Designing a minibinder against an HNH endonuclease

The target is an HNH endonuclease from Bacillota.

Target sequence: MKPHTTKRNKNFYITDGDITYLMLKNHRFAIVNTADVELIKAYTWCIEGTGYVMSRTMGNAVKLHRIIMSANKDEFVDHIDGDPLNNVRNNLRICRKQQNEFNQKIRCDNTSGYKGVSLIKKTGKYRAYINKDGKRIELGVYPNAELAAKVYNQKARELFGEYARINSIGRD

Starting binder sequence: MLDFGSGSASLRALAEQFFDWLARGADSPEEAEEVRRFYERNKDLSAEAFLEELRKFYRRSHGEFRSSLRFFIDLLEARLAR

The predicted pose of the binder on its target:
Amino acid sequence: MKPHTTKRNKNFYITDGDITYLMLKNHRFAIVNTADVELIKAYTWCIEGTGYVMSRTMGNAVKLHRIIMSANKDEFVDHIDGDPLNNVRNNLRICRKQQNEFNQKIRCDNTSGYKGVSLIKKTGKYRAYINKDGKRIELGVYPNAELAAKVYNQKARELFGEYARINSIGRD
Amino acid sequence: MLDFGSGSASLRALAEQFFDWLARGADSPEEAEEVRRFYERNKDLSAEAFLEELRKFYRRSHGEFRSSLRFFIDLLEARLAR
């Protein structure tokens, strides 16, 4: 009879095409894009008391949706359907506080699943852009989101150096 | 054999992964073996027949094990409705 000791440190993943289920304790699971598994598998994930998927593998507490979206300290990541276990990129968007003399507003990116990338619905193509010093810099239009995300990443490295928060593009 | 048709993702592959995970997480060697025997006994059924056997397994189960079976039943029902 084998002992039921399993090595602590890894989550189990169940892959179904472009969707992967990240299996958690207490019969819970998170949903992620399969392309993001390489990015996130270095961590050991659990659900914290507030319902978010969290890891302390790298010392500090980090949240799954923030890792997927490569959020900066002044950004937060919103779950569009309100379910913190649903972490597919189409359910995630970057939001920032905007403040003026009269009110404080939350502004959120048009979702494509990648930071600095928006879908042009009319053409099915993707616009890349980057914000710097309150100004939007257009980086062009591309045939798929992953290419636009790579363009964003390159520009972010140019503007913000080696510590730039860039998109993770799964299979790359 | 679980019949997955010509679709993109295989329900057989999902079931194999799920039952492997379930057995690895079992509270005892006896529970792990029960999980493995259930899968081996039923893996060649049609997807609909497998789901019915899985519902029977669920009804006699308890605790966290029961909740895990509920998850997979829901997954299969959603996939079969596609």

Every structure and binding effect described here is a computational prediction, not a measurement.

1. Q: Would the binder with L14W/E64Y be a stronger or a weaker candidate? A: Weaker, by prediction, so the starting design stays. L14, in the binder's first helix, rests against target D16, while E64, in its fourth, lies against target H27 and hydrogen-bonds to it through backbone. The candidate has no reliable pose. Bulky rings may fit poorly, but either substitution could be responsible.

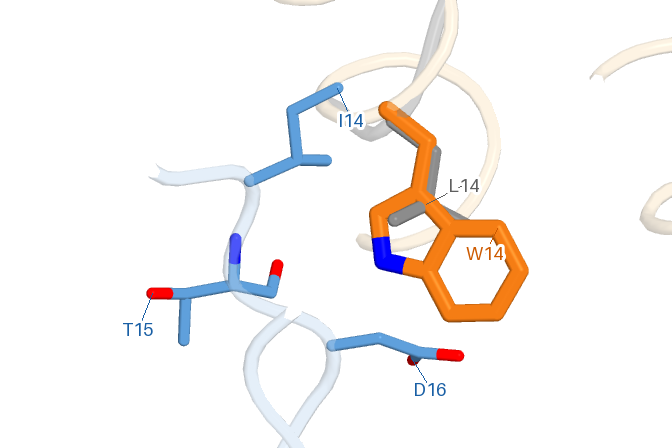
L14W overlaid on the earlier pose near target I14, T15 and D16, with the old side chain gray, the new one orange and target residues blue. Each close-up shows one of several predicted models, with close polar atoms joined by dashes; the description keeps to bonds found in a majority of the models.

2. Q: Is F65L/S68N likely to harm binding? A: No, it is likely neutral, and is not kept. The binder adopts a different pose, losing F65's faint touch on target H27. S68 packed against and hydrogen-bonded to that histidine, whereas N68 only grazes target M23. These fourth-helix contacts with H27 appear dispensable.

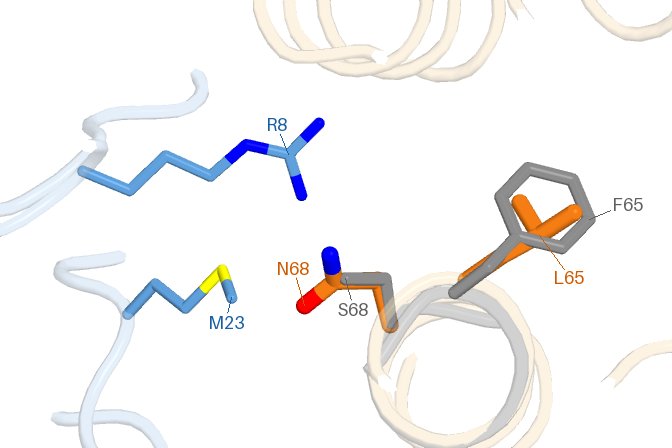
S68N/F65L near target R8 and M23, with the old binder overlaid on the new pose.

3. Q: Is the predicted effect of S6A/D27E on affinity enhancing, neutral or detrimental? A: Neutral, and neither is retained. Both loop positions lack lasting target contact before and after. The pose shifts and binder L14 leaves target D16, at no evident cost.

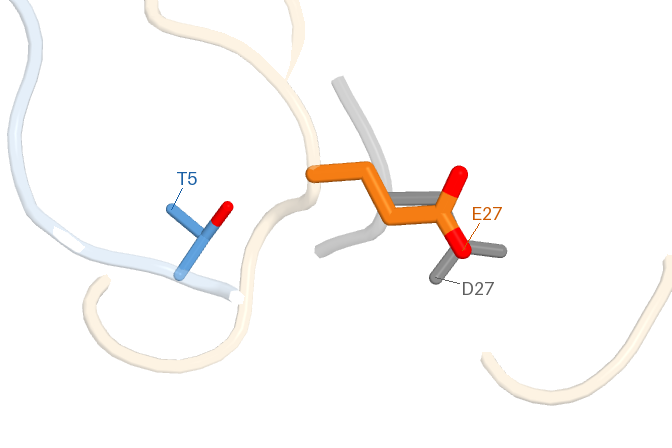
D27E shown with target T5.

4. Q: Would L14R/F18L make a stronger or a weaker candidate? A: Weaker in the model, so it is dropped. In the first helix, L14 packed against target D16 and F18 against target I14. Arginine might pair with an aspartate, yet no dependable pose emerges. The added charge or the lost ring could each disturb packing.

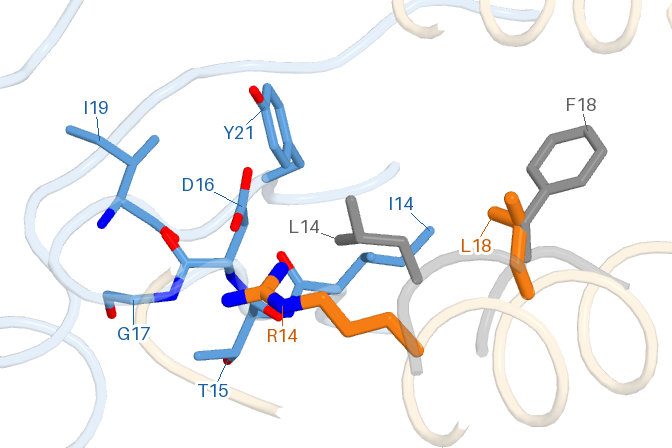
L14R/F18L overlaid on the earlier pose near target I14, T15, D16, G17, I19 and Y21.

5. Q: Is A32L/E64L likely to be harmful to binding? A: No, probably neutral, and the starting design remains. Position 32, in the second helix, makes no regular target contact either way. L64 lacks the backbone hydrogen bond to target H27 but packs against it and target N26. As the pose shifts, binder D20 and R24 meet target F12, perhaps offsetting the loss.

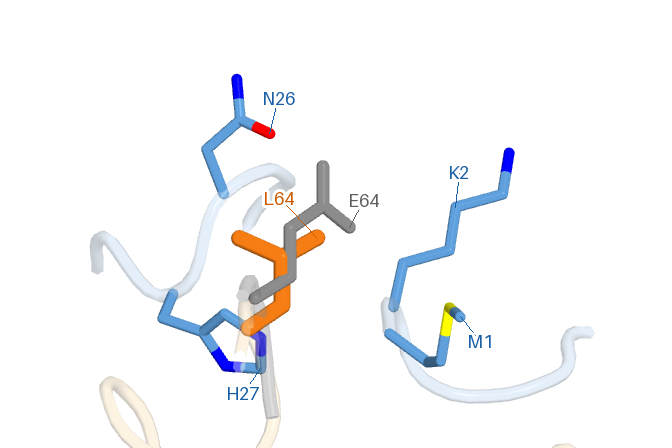
E64L with target M1, K2, N26 and H27.

6. Q: How does A9F/E30K classify for affinity: enhancing, neutral or detrimental? A: Neutral, as modelled, and it is set aside. Loop residue A9 lay against target D16, and F9 lies against target T15 instead. Position 30, in the second helix, stays unengaged. A shifted pose brings binder L22 onto target H27, without net benefit.

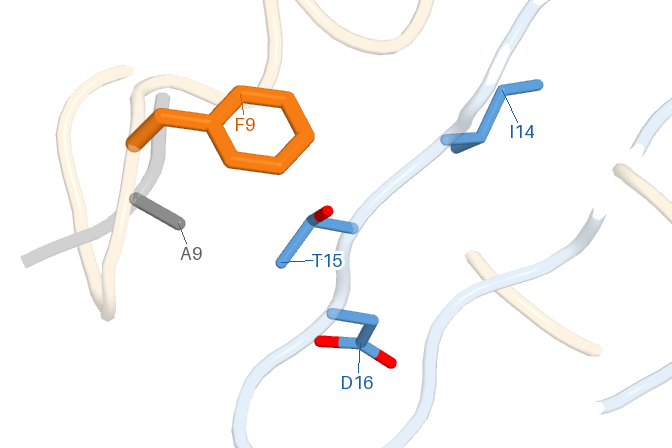
A9F near target I14, T15 and D16, with the old binder overlaid on the new pose.

7. Q: Would W21L/D27N bind more strongly or more weakly? A: Neither; it is predicted to be about equivalent, and is not adopted. First-helix W21 covered target F12 and M23, while loop residue D27 had no stable partner. The candidate's pose is uncertain, so this is weak evidence that leucine can replace the large ring.

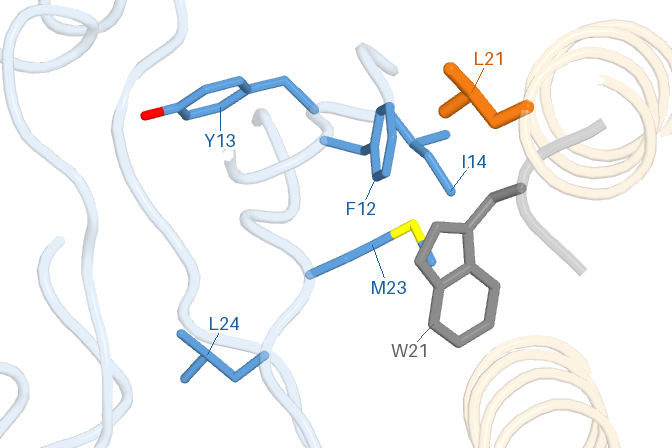
W21L with target F12, Y13, I14, M23 and L24.

8. Q: Is D20S/R82Q likely to hurt binding? A: No, likely neutral, so nothing is carried forward. The pose moves, but first-helix position 20 only brushes target F12 as either aspartate or serine. Position 82, at the chain's end, stays out of the interface.

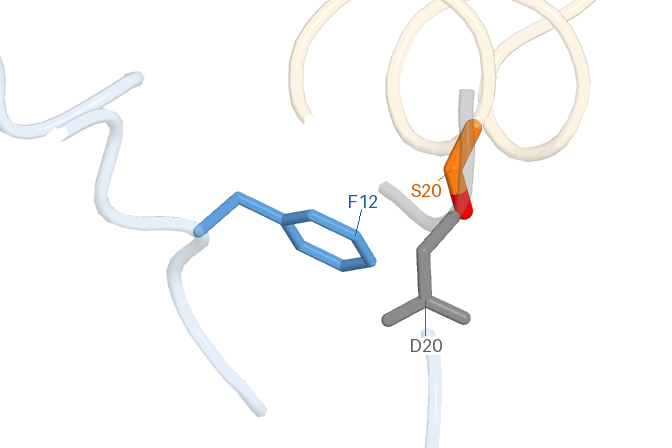
D20S beside target F12.

9. Q: Is A23L/A26N expected to be enhancing, neutral or detrimental for affinity? A: Neutral, and the starting design is still the best design so far. Despite a shift in pose, neither first-helix position 23 nor loop position 26 holds a target contact before or after.

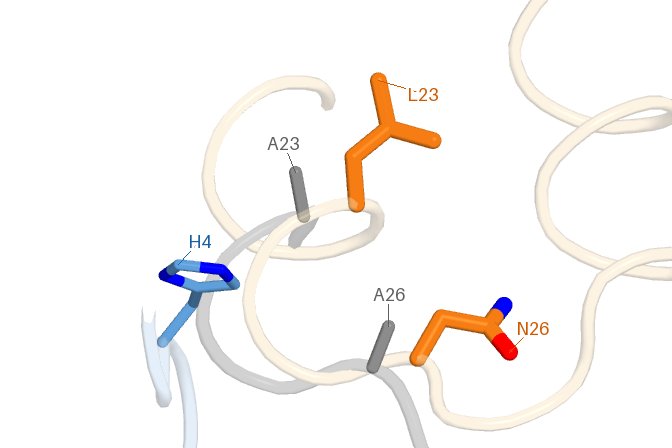
A26N/A23L shown with target H4.

10. Q: Would S68D/R82L be a stronger or a weaker candidate? A: Stronger, by prediction, and it becomes the best design so far. In a shifted pose, position 68 trades its contacts with target H27 for a salt bridge to target R8 and packing on target M23. Binder E64 also pairs with R8, and binder F71 reaches H27. L82, like R82, has no steady partner. Similarly sized asparagine at 68 brought no gain in candidate 2, suggesting that negative charge helps, though S68D is never tested alone.

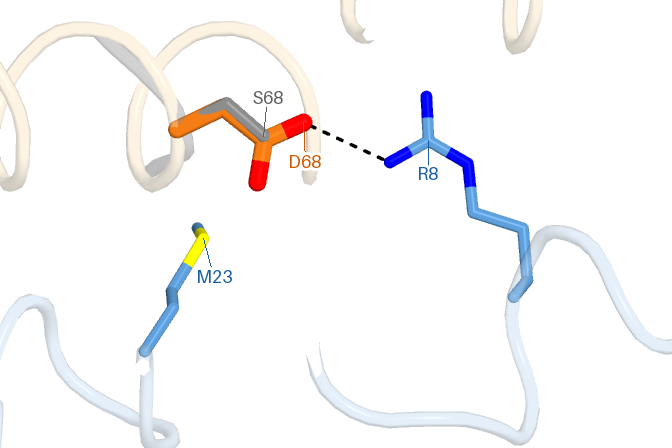
S68D near target R8 and M23, with the old binder overlaid on the new pose.

11. Q: Is F71W/D74N likely to harm binding? A: No, it is likely very beneficial, and becomes the best design so far. In the fourth helix, W71 keeps phenylalanine's packing on target F12, M23, H27 and F29, extends to target R28 and hydrogen-bonds to that residue's backbone. Tryptophan offers a broader ring and an NH donor that phenylalanine lacks. D74 hydrogen-bonded to target H27, and N74 bonds to its backbone. Binder A78 also settles against target F29. Both substitutions may contribute.

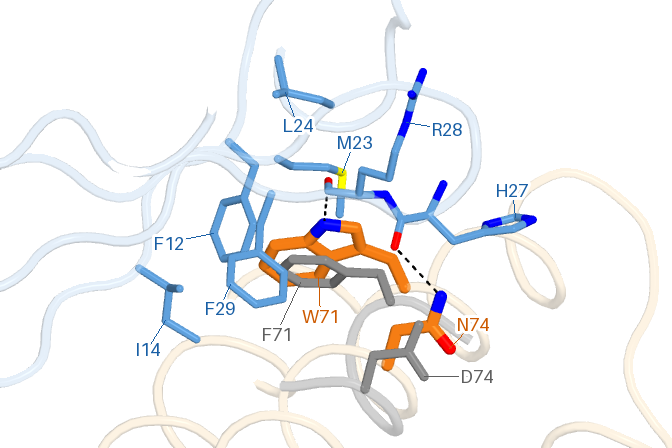
F71W/D74N with target F12, I14, M23, L24, H27, R28 and F29.

12. Q: Is the modelled effect of S10T/Q17S on affinity enhancing, neutral or detrimental? A: Strongly detrimental, and it is discarded. Loop residue S10 hydrogen-bonded to target D16. First-helix Q17 packed against target I14 and T15 and bonded to the T15 backbone. The candidate cannot be placed reliably. Serine may be too short to reach that strand, although threonine's extra methyl group could also interfere.

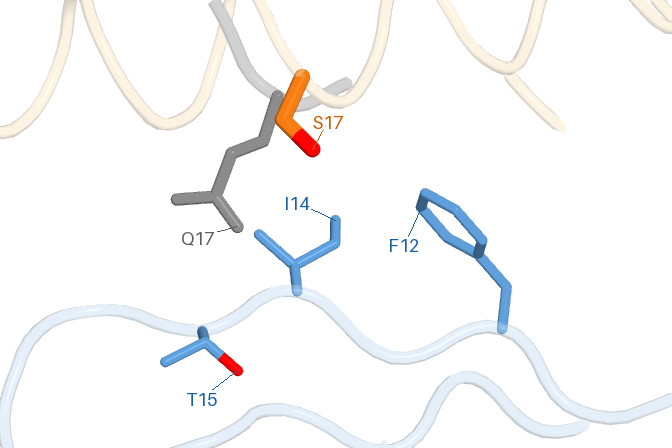
Q17S with target F12, I14 and T15.

13. Q: Would L14A/E64L make a stronger or a weaker candidate? A: Much weaker, the model suggests, so it is dropped. L14 lay across target I14, D16 and Y21, whereas alanine scarcely reaches I14. Position 64 merely swaps a faint contact with target R8 for one with target H4. Binder F18, W71 and F72 close onto target I14, but binder S10, Q17 and W71 lose contacts with target D16, T15 and F12, respectively. E64L was tolerated in candidate 5, on a different background, so the missing leucine at 14 is the likelier cause.

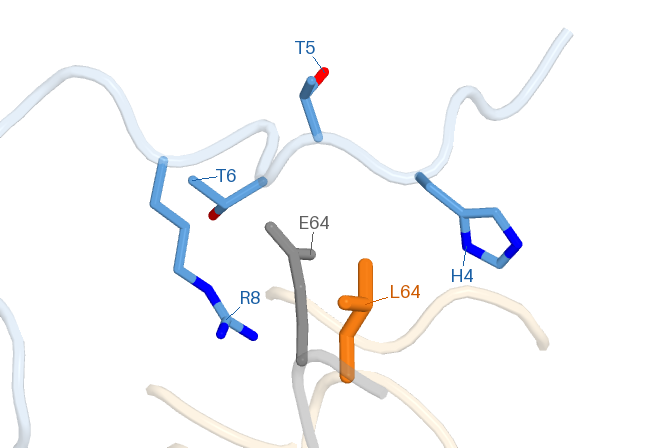
E64L with target H4, T5, T6 and R8.

14. Q: Is S8L/L75V likely to be harmful to binding? A: No, likely beneficial, and it is now the best design so far. Loop position 8 has no lasting contact either way. Fourth-helix V75 keeps leucine's packing on target Y21 and F29. Binder W71 now also reaches target I14 and Y21, and binder L14 meets target T15. The smaller valine may let the helices sit closer to the target, but S8L could contribute too.

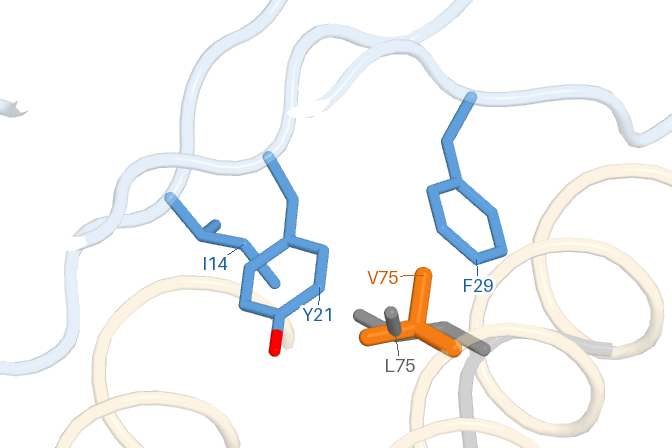
L75V with target I14, Y21 and F29.

15. Q: Is F18S/F72M predicted to be enhancing, neutral or detrimental for affinity? A: Severely detrimental, and it is not kept. First-helix F18 only skimmed target F12 and I14, while fourth-helix F72 packed against I14. Without these rings, no trustworthy pose appears. They may support the binder's own fold as well as the interface, and their effects cannot be separated here.

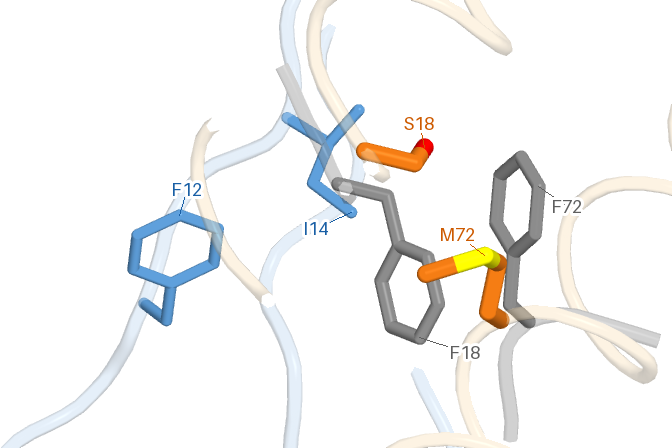
F18S/F72M with target F12 and I14.

The best design overall is candidate 14, which carries S8L/S68D/F71W/D74N/L75V/R82L. It is predicted to bind far better than the starting design, with a confidently modelled interface.

Final binder sequence: MLDFGSGLASLRALAEQFFDWLARGADSPEEAEEVRRFYERNKDLSAEAFLEELRKFYRRSHGEFRSDLRWFINVLEARLAL

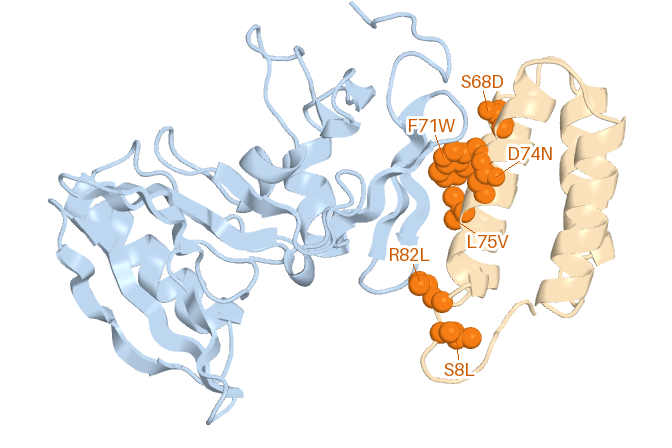
The final complex, with the target pale blue, the binder pale orange and side chains that differ from the start as orange spheres.

The predictions favor a binder that covers the hydrophobic strand surface of target F12, I14, Y21, M23 and F29. Tryptophan at binder position 71 is central, spanning that surface and hydrogen-bonding to the target R28 backbone. Around it, the binder's L14, W21 and F72 supply large nonpolar side chains, and V75 and A78 compact ones.

At the edges, the models favor polar partners. Binder Q17 bonds to the target T15 backbone, binder R79 pairs with target D16, and binder S67 and N74 bond to target H27, against which binder R70 packs. Aspartate at binder position 68 accompanied a gain, though its salt bridge to target R8 is not among the final design's main contacts.

The predictions discourage replacing binder L14 with tryptophan, arginine or alanine, shortening Q17, or removing the rings at 18 and 72, bearing in mind that each was tested alongside another substitution. Candidates that change only residues outside the interface offer no predicted gain.